# Side-chain variants of an antibody Fv against ribosomal protein uL22

Target, bacterial large ribosomal subunit protein uL22: MEPTIKYEAKAVQRYLRRAPRKLRLVADLVRGMNVETAINKLKHLNKAGAIEVSKVIRSASANLQDRFEDEVIEMSDLRIKTIMVDEGPTLKRIQPAPQGRAHPIRKRMSHITVIVEKKDESETTEE

Starting Fv: VH: QVQLVQSGAEVKKPGASVKVSCKASGYNFTWNRIHWVRQAPGQGLEWMGRIQVFAGKTKYAPRLQDRVTMTRDTSTSTVYMELSSLRSEDTAVYYCARMVFDGSGYWGQGTTVTVSS VL: DVVMTQSPLSLPVTLGQPASISCKSSQSLQRDDGRNALNWFQQRPGQSPRRLIYEASNRASGVPDRFSGSGSGTDFTLKISRVEAEDVGVYYCMQTLEHPKTFGQGTRLEIK

Predicted complex (target, then binder):
Amino acid sequence: MEPTIKYEAKAVQRYLRRAPRKLRLVADLVRGMNVETAINKLKHLNKAGAIEVSKVIRSASANLQDRFEDEVIEMSDLRIKTIMVDEGPTLKRIQPAPQGRAHPIRKRMSHITVIVEKKDESETTEE
Amino acid sequence: QVQLVQSGAEVKKPGASVKVSCKASGYNFTWNRIHWVRQAPGQGLEWMGRIQVFAGKTKYAPRLQDRVTMTRDTSTSTVYMELSSLRSEDTAVYYCARMVFDGSGYWGQGTTVTVSS
Amino acid sequence: DVVMTQSPLSLPVTLGQPASISCKSSQSLQRDDGRNALNWFQQRPGQSPRRLIYEASNRASGVPDRFSGSGSGTDFTLKISRVEAEDVGVYYCMQTLEHPKTFGQGTRLEIK
């Protein structure tokens, strides 16, 4: 029985102190893109979370290179297969106020999951 | 085209240190993992370690880890290997390499280090 | 450390004849997905090494098809179907499964 070799790798960043909604907006912009194109787009993006998403994409890409240590894997051949932003814990904090009354504040956390892939040559020749 | 160009030959006395440079030209320096391999005269190849350029993360052969340091300077696209407390056994040609890529242009030309009194 | 043992260490060959080099590892080099973490390098006289074979059996780009690799687990073979004058040099196997990465002792190929 021959093993099936998938050219893909995953990276997860957990417990980011950024609201999931804002990170999802960034994730949606790059979903399905070529990795090199996505990183360049994120570099010039003036949105909160662009740096964090870029780092996870880079980590997933590096993990692919490490998994196929003996093979040539070019950054230009990689694409974002999956990008998901999950809600993490919500921290409730007490902010002191004058006169001793406390105000609750909420700090949302997020988890980012990225899977990158390299399409093999058989897939590129199907059509 | 990727090329790895190394610094020139060095003659050192026992107990000194040597620092060999390896300058990359071409694209994607940041994504490279650069390995260092040495070859004593008439001997085989010995892997010394590697540096993952974008993170500056290193792994060293355990036999050498107390004496070897690998660093990078991303502004000049250069990786460095420093070997301290030199002994006559360290006389060798030192290569930097992108070993995961095939042959042409992905190994440095070698740097001869001679340790003699 | 994974020990790589090559044989023979010296290999005189007549031009046009086949050559075969053995490499044995002290432990299996097979990854979980079935790929073998074994590479073959050629070092011509006075030159830097170059990779011939990766993952036991795949030819690197630009390597003539007279070079082939086979084997799995602990036993690997590099074959040259018809030796040419340019094939003179030292051949090394190298494992990349575990750190530190380790080379075989080298096999010197010479023309008789």

The site comprises a helical stretch from Arg58 to Asp66, the acidic loop bearing Glu69, Asp70 and Glu71, and nearby nonpolar residues including Ile5, Val72, Met75 and Leu78. Binder residues carry the prefix H: (heavy) or L: (light) and are numbered sequentially along each chain; target residues have no prefix. All structures and outcomes here are computed, not measured.

## 1. H:K57R

H:Lys57 in CDR-H2, which has no stable contact with the target, becomes arginine. The change is predicted to improve binding and is carried forward. H:Arg57 hydrogen-bonds to Asn63 and forms a salt bridge with Asp66, while H:Arg33 gives up Asp66 and gains bonds to the loop backbone. The broad guanidinium group probably spans neighboring helix residues better than lysine's amine.

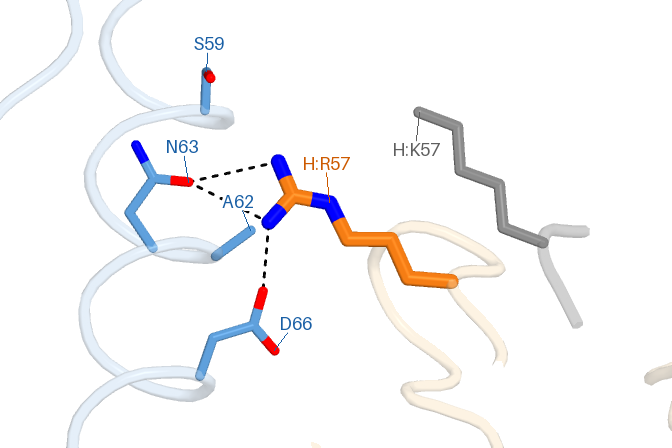
H:K57R beside Ser59, Ala62, Asn63 and Asp66, with the old side chain gray, the new one orange and target residues blue. These views use one predicted model apiece and draw its polar contacts as dashes; the text follows the consensus of the predictions, so the two can differ.

## 2. L:Y54T

Threonine replaces the framework residue L:Tyr54, which rests against Glu71. The change is predicted to be neutral and is not kept. L:Thr54 loses this contact, and H:Phe101 moves from Val72 to Asp70 and Glu71, adding a backbone hydrogen bond with Asp70. These gains and losses may cancel.

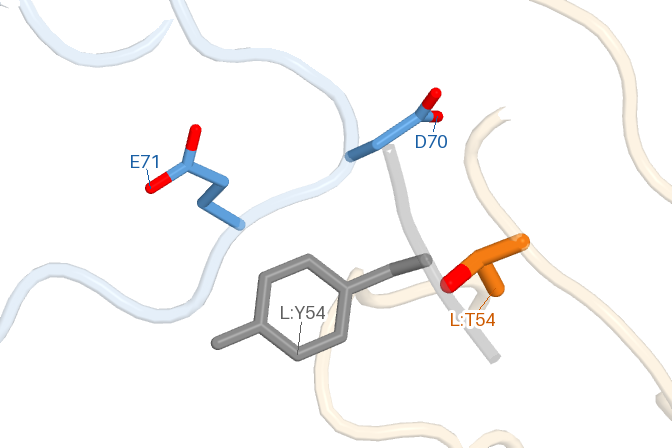
L:Y54T with Asp70 and Glu71.

## 3. H:M99H

H:Met99 in CDR-H3, lacking a consistent target partner, becomes histidine. The variant scores level with the best design so far and is set aside. H:His99 only grazes Val72, and H:Phe101 loses its contact there, so the imidazole appears to add little.

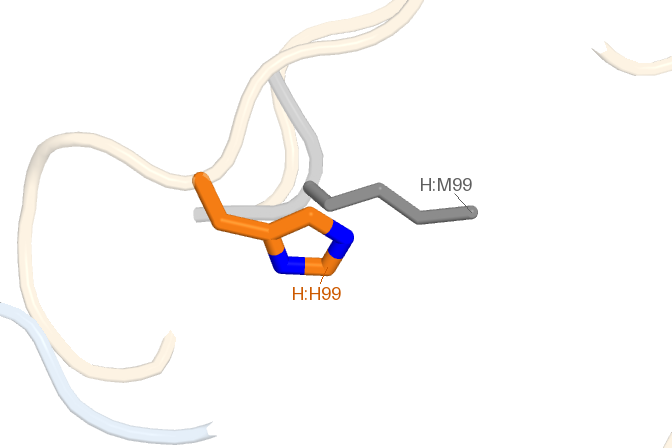
H:M99H, with the old binder overlaid on the new pose and no target residue close enough to draw.

## 4. H:W31F/L:R35K

In CDR-H1, H:Trp31 lies against Ser61, Gln65 and Met75; in CDR-L1, L:Arg35 touches Ile5 and Phe68, near the like-charged Arg67. With phenylalanine and lysine in their respective places, the modelled interaction gets weaker, and neither is kept. The pose shifts, leaving H:Phe31 against Glu36 and Met75 and L:Lys35 without a lasting contact. The smaller side chains may anchor the Fv less well, although their effects cannot be separated.

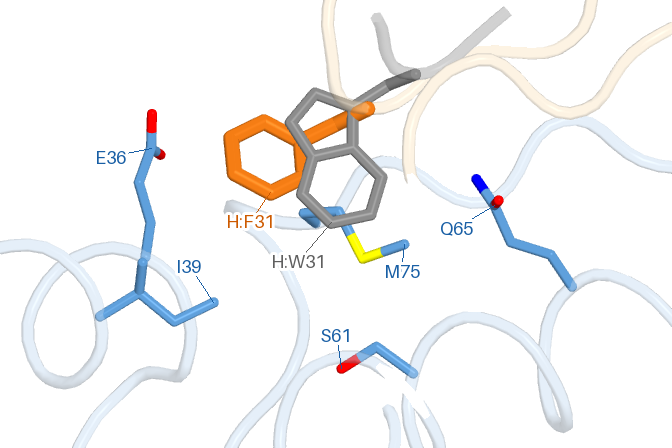
H:W31F with Glu36, Ile39, Ser61, Gln65 and Met75.

## 5. H:F54R/L:R35K

H:Phe54 in CDR-H2, which covers Arg58, Ala62 and Met75, becomes arginine, while L:Arg35, beside Ile5 and Phe68, again becomes lysine. The pair is predicted to be strongly deleterious and is dropped. The variant cannot be placed reliably on the target, so its contacts are unknown. Putting a positive charge on a largely nonpolar patch beside Arg58 is a plausible cause, but the light-chain change may contribute.

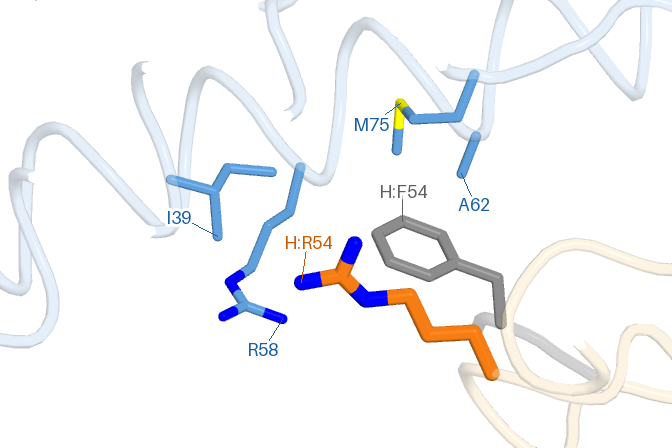
H:F54R overlaid on the earlier design's pose, with Ile39, Arg58, Ala62 and Met75.

## 6. H:Q52N/L:D33G

H:Gln52 in CDR-H2 hydrogen-bonds to Gln65, Asp66 and the Ala62 backbone, and L:Asp33 in CDR-L1 pairs with Arg67. Changing them to asparagine and glycine is predicted to diminish binding, so both stay as they were. H:Asn52 retains only the bond to Gln65, while L:Gly33 merely brushes Pro3 and Ile5. The shorter amide, the lost salt bridge or both could be responsible.

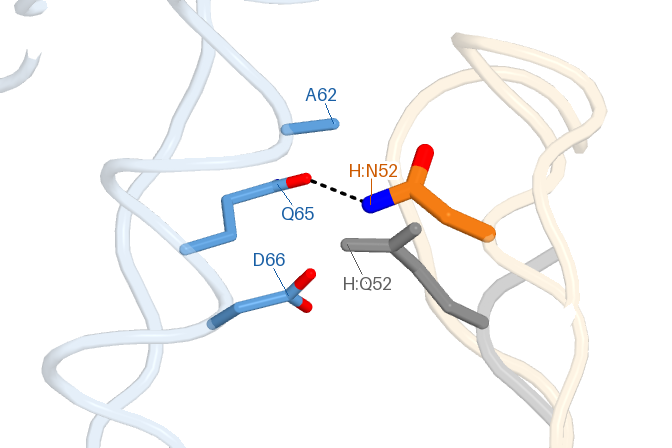
H:Q52N with Ala62, Gln65 and Asp66.

## 7. H:R33S/H:F101N

H:Arg33 in CDR-H1, bonded to the backbone of Gln65, Phe68, Glu69 and Glu71, becomes serine; H:Phe101 in CDR-H3, resting on Val72, becomes asparagine. The variant scores above the best design so far, and both changes are retained. H:Ser33 has no persistent contact, whereas H:Asn101 lies against Asp70 and forms a backbone-to-backbone hydrogen bond with it. H:Val100 now meets Glu71, and H:Asp102 meets Val72. CDR-H3 may sit better along the acidic loop, but neither change can be credited alone.

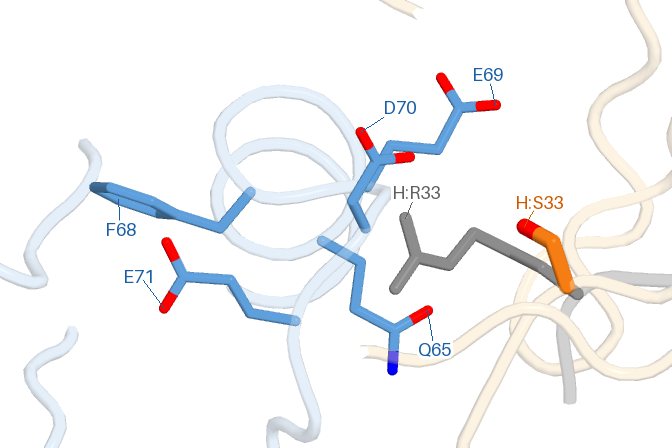
H:R33S with Gln65 and Phe68 through Glu71.

## 8. H:S33I

H:Ser33, which makes no stable contact, becomes isoleucine. This is predicted to boost binding greatly and is carried forward. H:Ile33 nestles against Gln65 and Glu69. H:Trp31 gains contact with Gln65 and a hydrogen bond to the Ile73 backbone, and L:Lys101 gains a salt bridge with Asp70. The branched hydrocarbon probably fills space that serine leaves open, settling the surrounding interface.

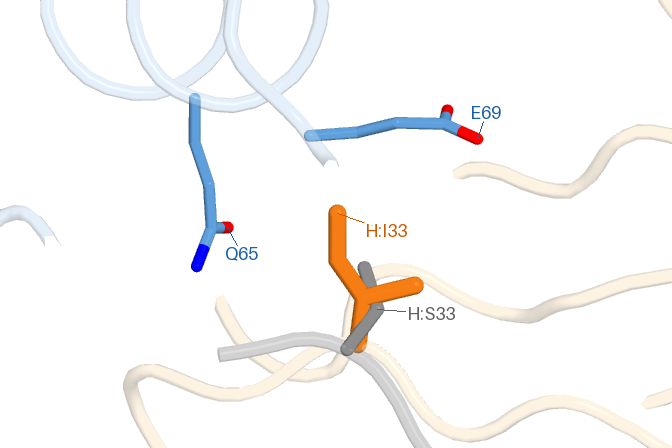
H:S33I with Gln65 and Glu69.

## 9. H:Q52Y

Tyrosine replaces H:Gln52, still bonded to Ala62, Gln65 and Asp66. The modelled interaction gets much weaker, and glutamine stays. H:Tyr52 hydrogen-bonds to Gln65 and Asp66, but neither it nor H:Phe54 now touches Ala62. The bulky ring likely disturbs the close fit against the helix despite its polar contacts.

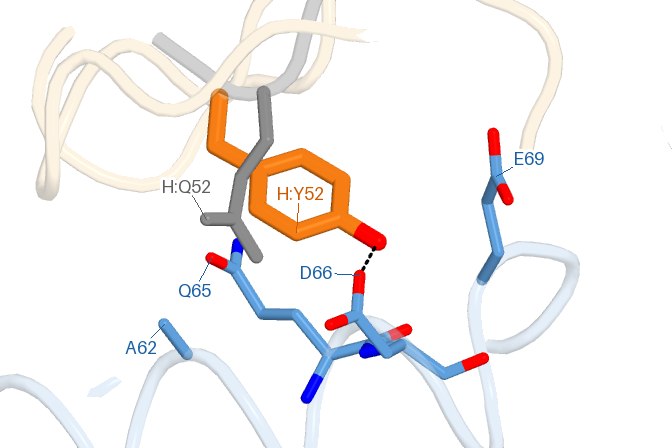
H:Q52Y with Ala62, Gln65, Asp66 and Glu69.

## 10. L:K101R

L:Lys101 in CDR-L3, which forms salt bridges with Glu69 and Asp70, becomes arginine. Predicted binding is essentially unchanged, and lysine is retained. L:Arg101 makes the same salt bridges, suggesting that either positive group serves here.

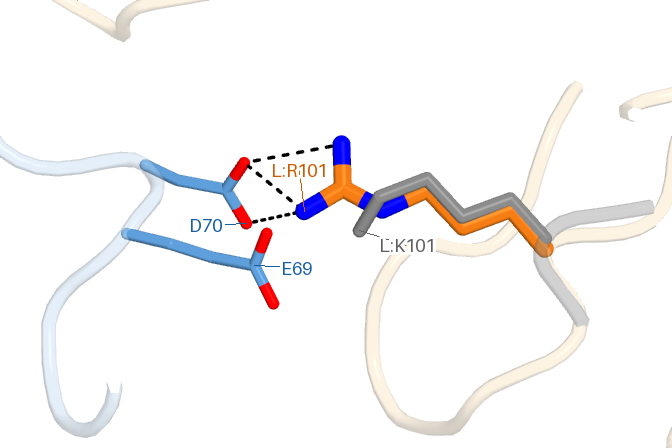
L:K101R with Glu69 and Asp70.

## 11. L:D33R

L:Asp33, which touches Ile5 in the best design so far, becomes arginine. This charge reversal is predicted to be neutral and is not adopted. L:Arg33 finds no regular partner, which suggests that the position is peripheral in this design.

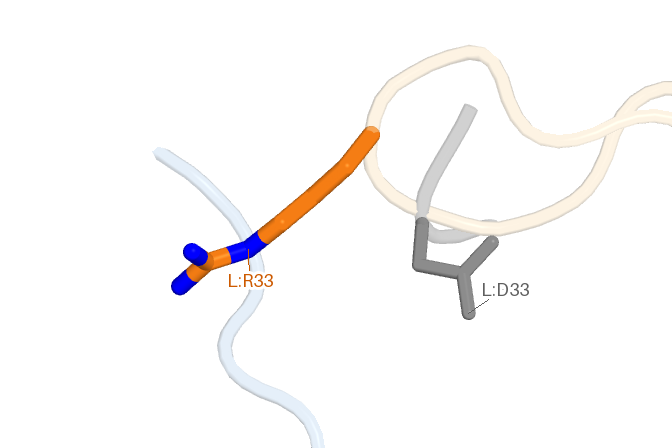
L:D33R, with the old binder overlaid on the new pose and no target residue near enough to show.

## 12. H:F54L/H:M99I

This step puts leucine in place of H:Phe54, which contacts Arg58, Ala62 and Met75, and isoleucine in place of H:Met99, which skims Glu69 and Asp70. The variant scores far below the best design so far and is discarded. H:Leu54 touches Ser61 and Ala62 but misses Arg58 and Met75, and H:Ile99 has no stable contact. Losing the broad aromatic face is a likely cause, although β-branching at H:Ile99 could also disturb CDR-H3.

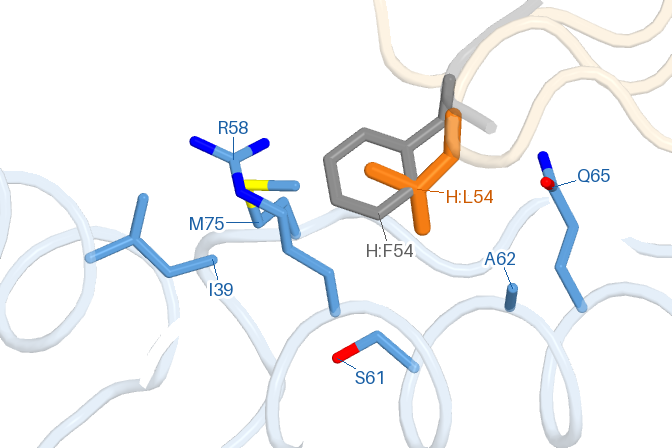
H:F54L with Arg58, Ser61, Ala62 and Met75.

## 13. H:Q52M

Methionine replaces H:Gln52, whose amide engages Ala62, Gln65 and Asp66. The change is predicted to impair binding and is not kept. H:Met52 touches the same residues without hydrogen-bonding to them, and H:Phe54 loses Ala62. Similar length is apparently insufficient without the polar end group.

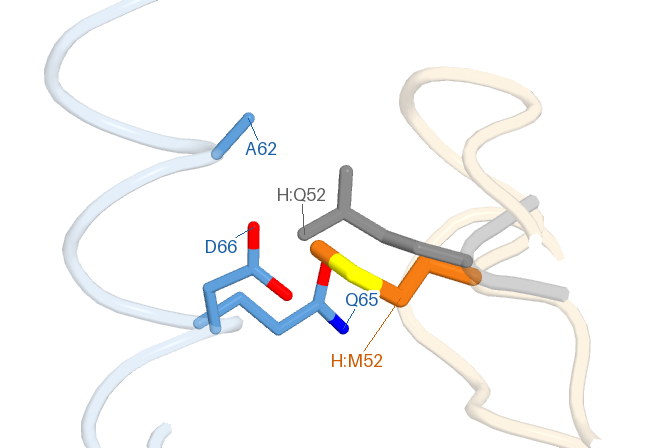
H:Q52M with Ala62, Gln65 and Asp66.

## 14. H:R57N

H:Arg57 now hydrogen-bonds to Ser59 and Asn63, lies over Ala62 and pairs with Asp66. With asparagine in its place, the modelled interaction gets weaker, so arginine stays. H:Asn57 offers only a hydrogen bond to Asp66, and H:Phe54 again loses Ala62. Together with step 1, this suggests that the position needs reach and hydrogen-bonding capacity as well as charge.

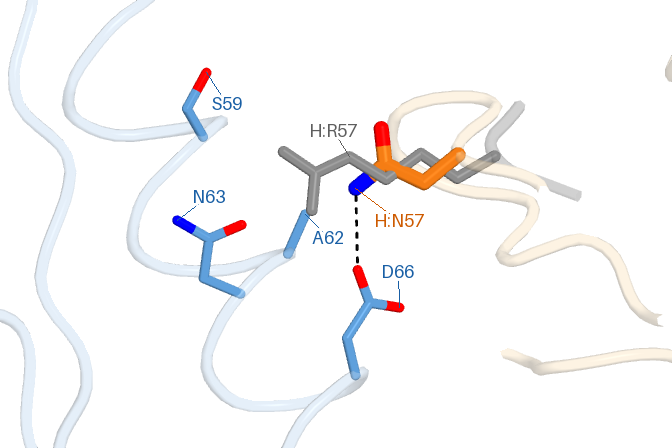
H:R57N with Ser59, Ala62, Asn63 and Asp66.

## 15. H:D102I

H:Asp102 in CDR-H3, which leans on Val72, becomes isoleucine. The variant scores about the same as the best design so far and is not taken forward. H:Ile102 also touches Val72; the contacts do not explain why a nonpolar partner brings no gain.

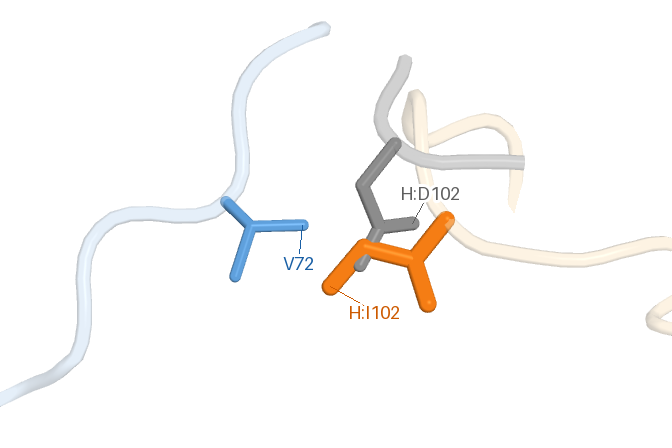
H:D102I with Val72.

## The best design and what the target favors

The best design overall comes from step 8. It carries H:R33I/H:K57R/H:F101N relative to the start, scores far above it and has a confidently predicted interface.

Final Fv: VH: QVQLVQSGAEVKKPGASVKVSCKASGYNFTWNIIHWVRQAPGQGLEWMGRIQVFAGRTKYAPRLQDRVTMTRDTSTSTVYMELSSLRSEDTAVYYCARMVNDGSGYWGQGTTVTVSS VL: DVVMTQSPLSLPVTLGQPASISCKSSQSLQRDDGRNALNWFQQRPGQSPRRLIYEASNRASGVPDRFSGSGSGTDFTLKISRVEAEDVGVYYCMQTLEHPKTFGQGTRLEIK

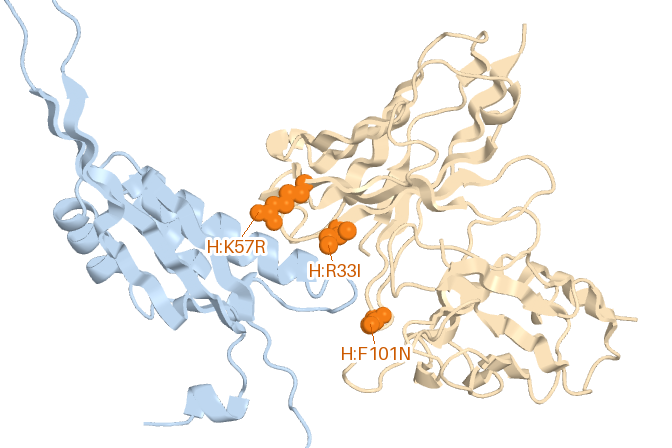
The whole final complex, with the target pale blue, the binder pale orange and side chains that differ from the start as orange spheres.

Along the helix, the predictions favor long polar side chains: H:Arg57 spanning Ser59, Asn63 and Asp66, and H:Gln52 bonding to Ala62, Gln65 and Asp66. Beside them, they favor the compact, nonpolar H:Ile33 against Gln65 and Glu69. The aromatic H:Trp31 and H:Phe54 around Met75 also appear worth keeping, though both are varied only alongside other changes.

At the acidic loop, the favored design combines close contact from H:Val100 and H:Asn101 with positive charges from H:Arg50, L:Arg31, L:Arg35 and L:Lys101, the last of which can equally be arginine. L:Asp33, L:Tyr54, H:Met99 and H:Asp102 tolerate the single changes tried, without gain.

The predictions argue against a bulky or nonpolar replacement for H:Gln52 and a short, neutral one for H:Arg57. More tentatively, they disfavor shrinking the aromatic residues or placing a positive charge beside Arg58.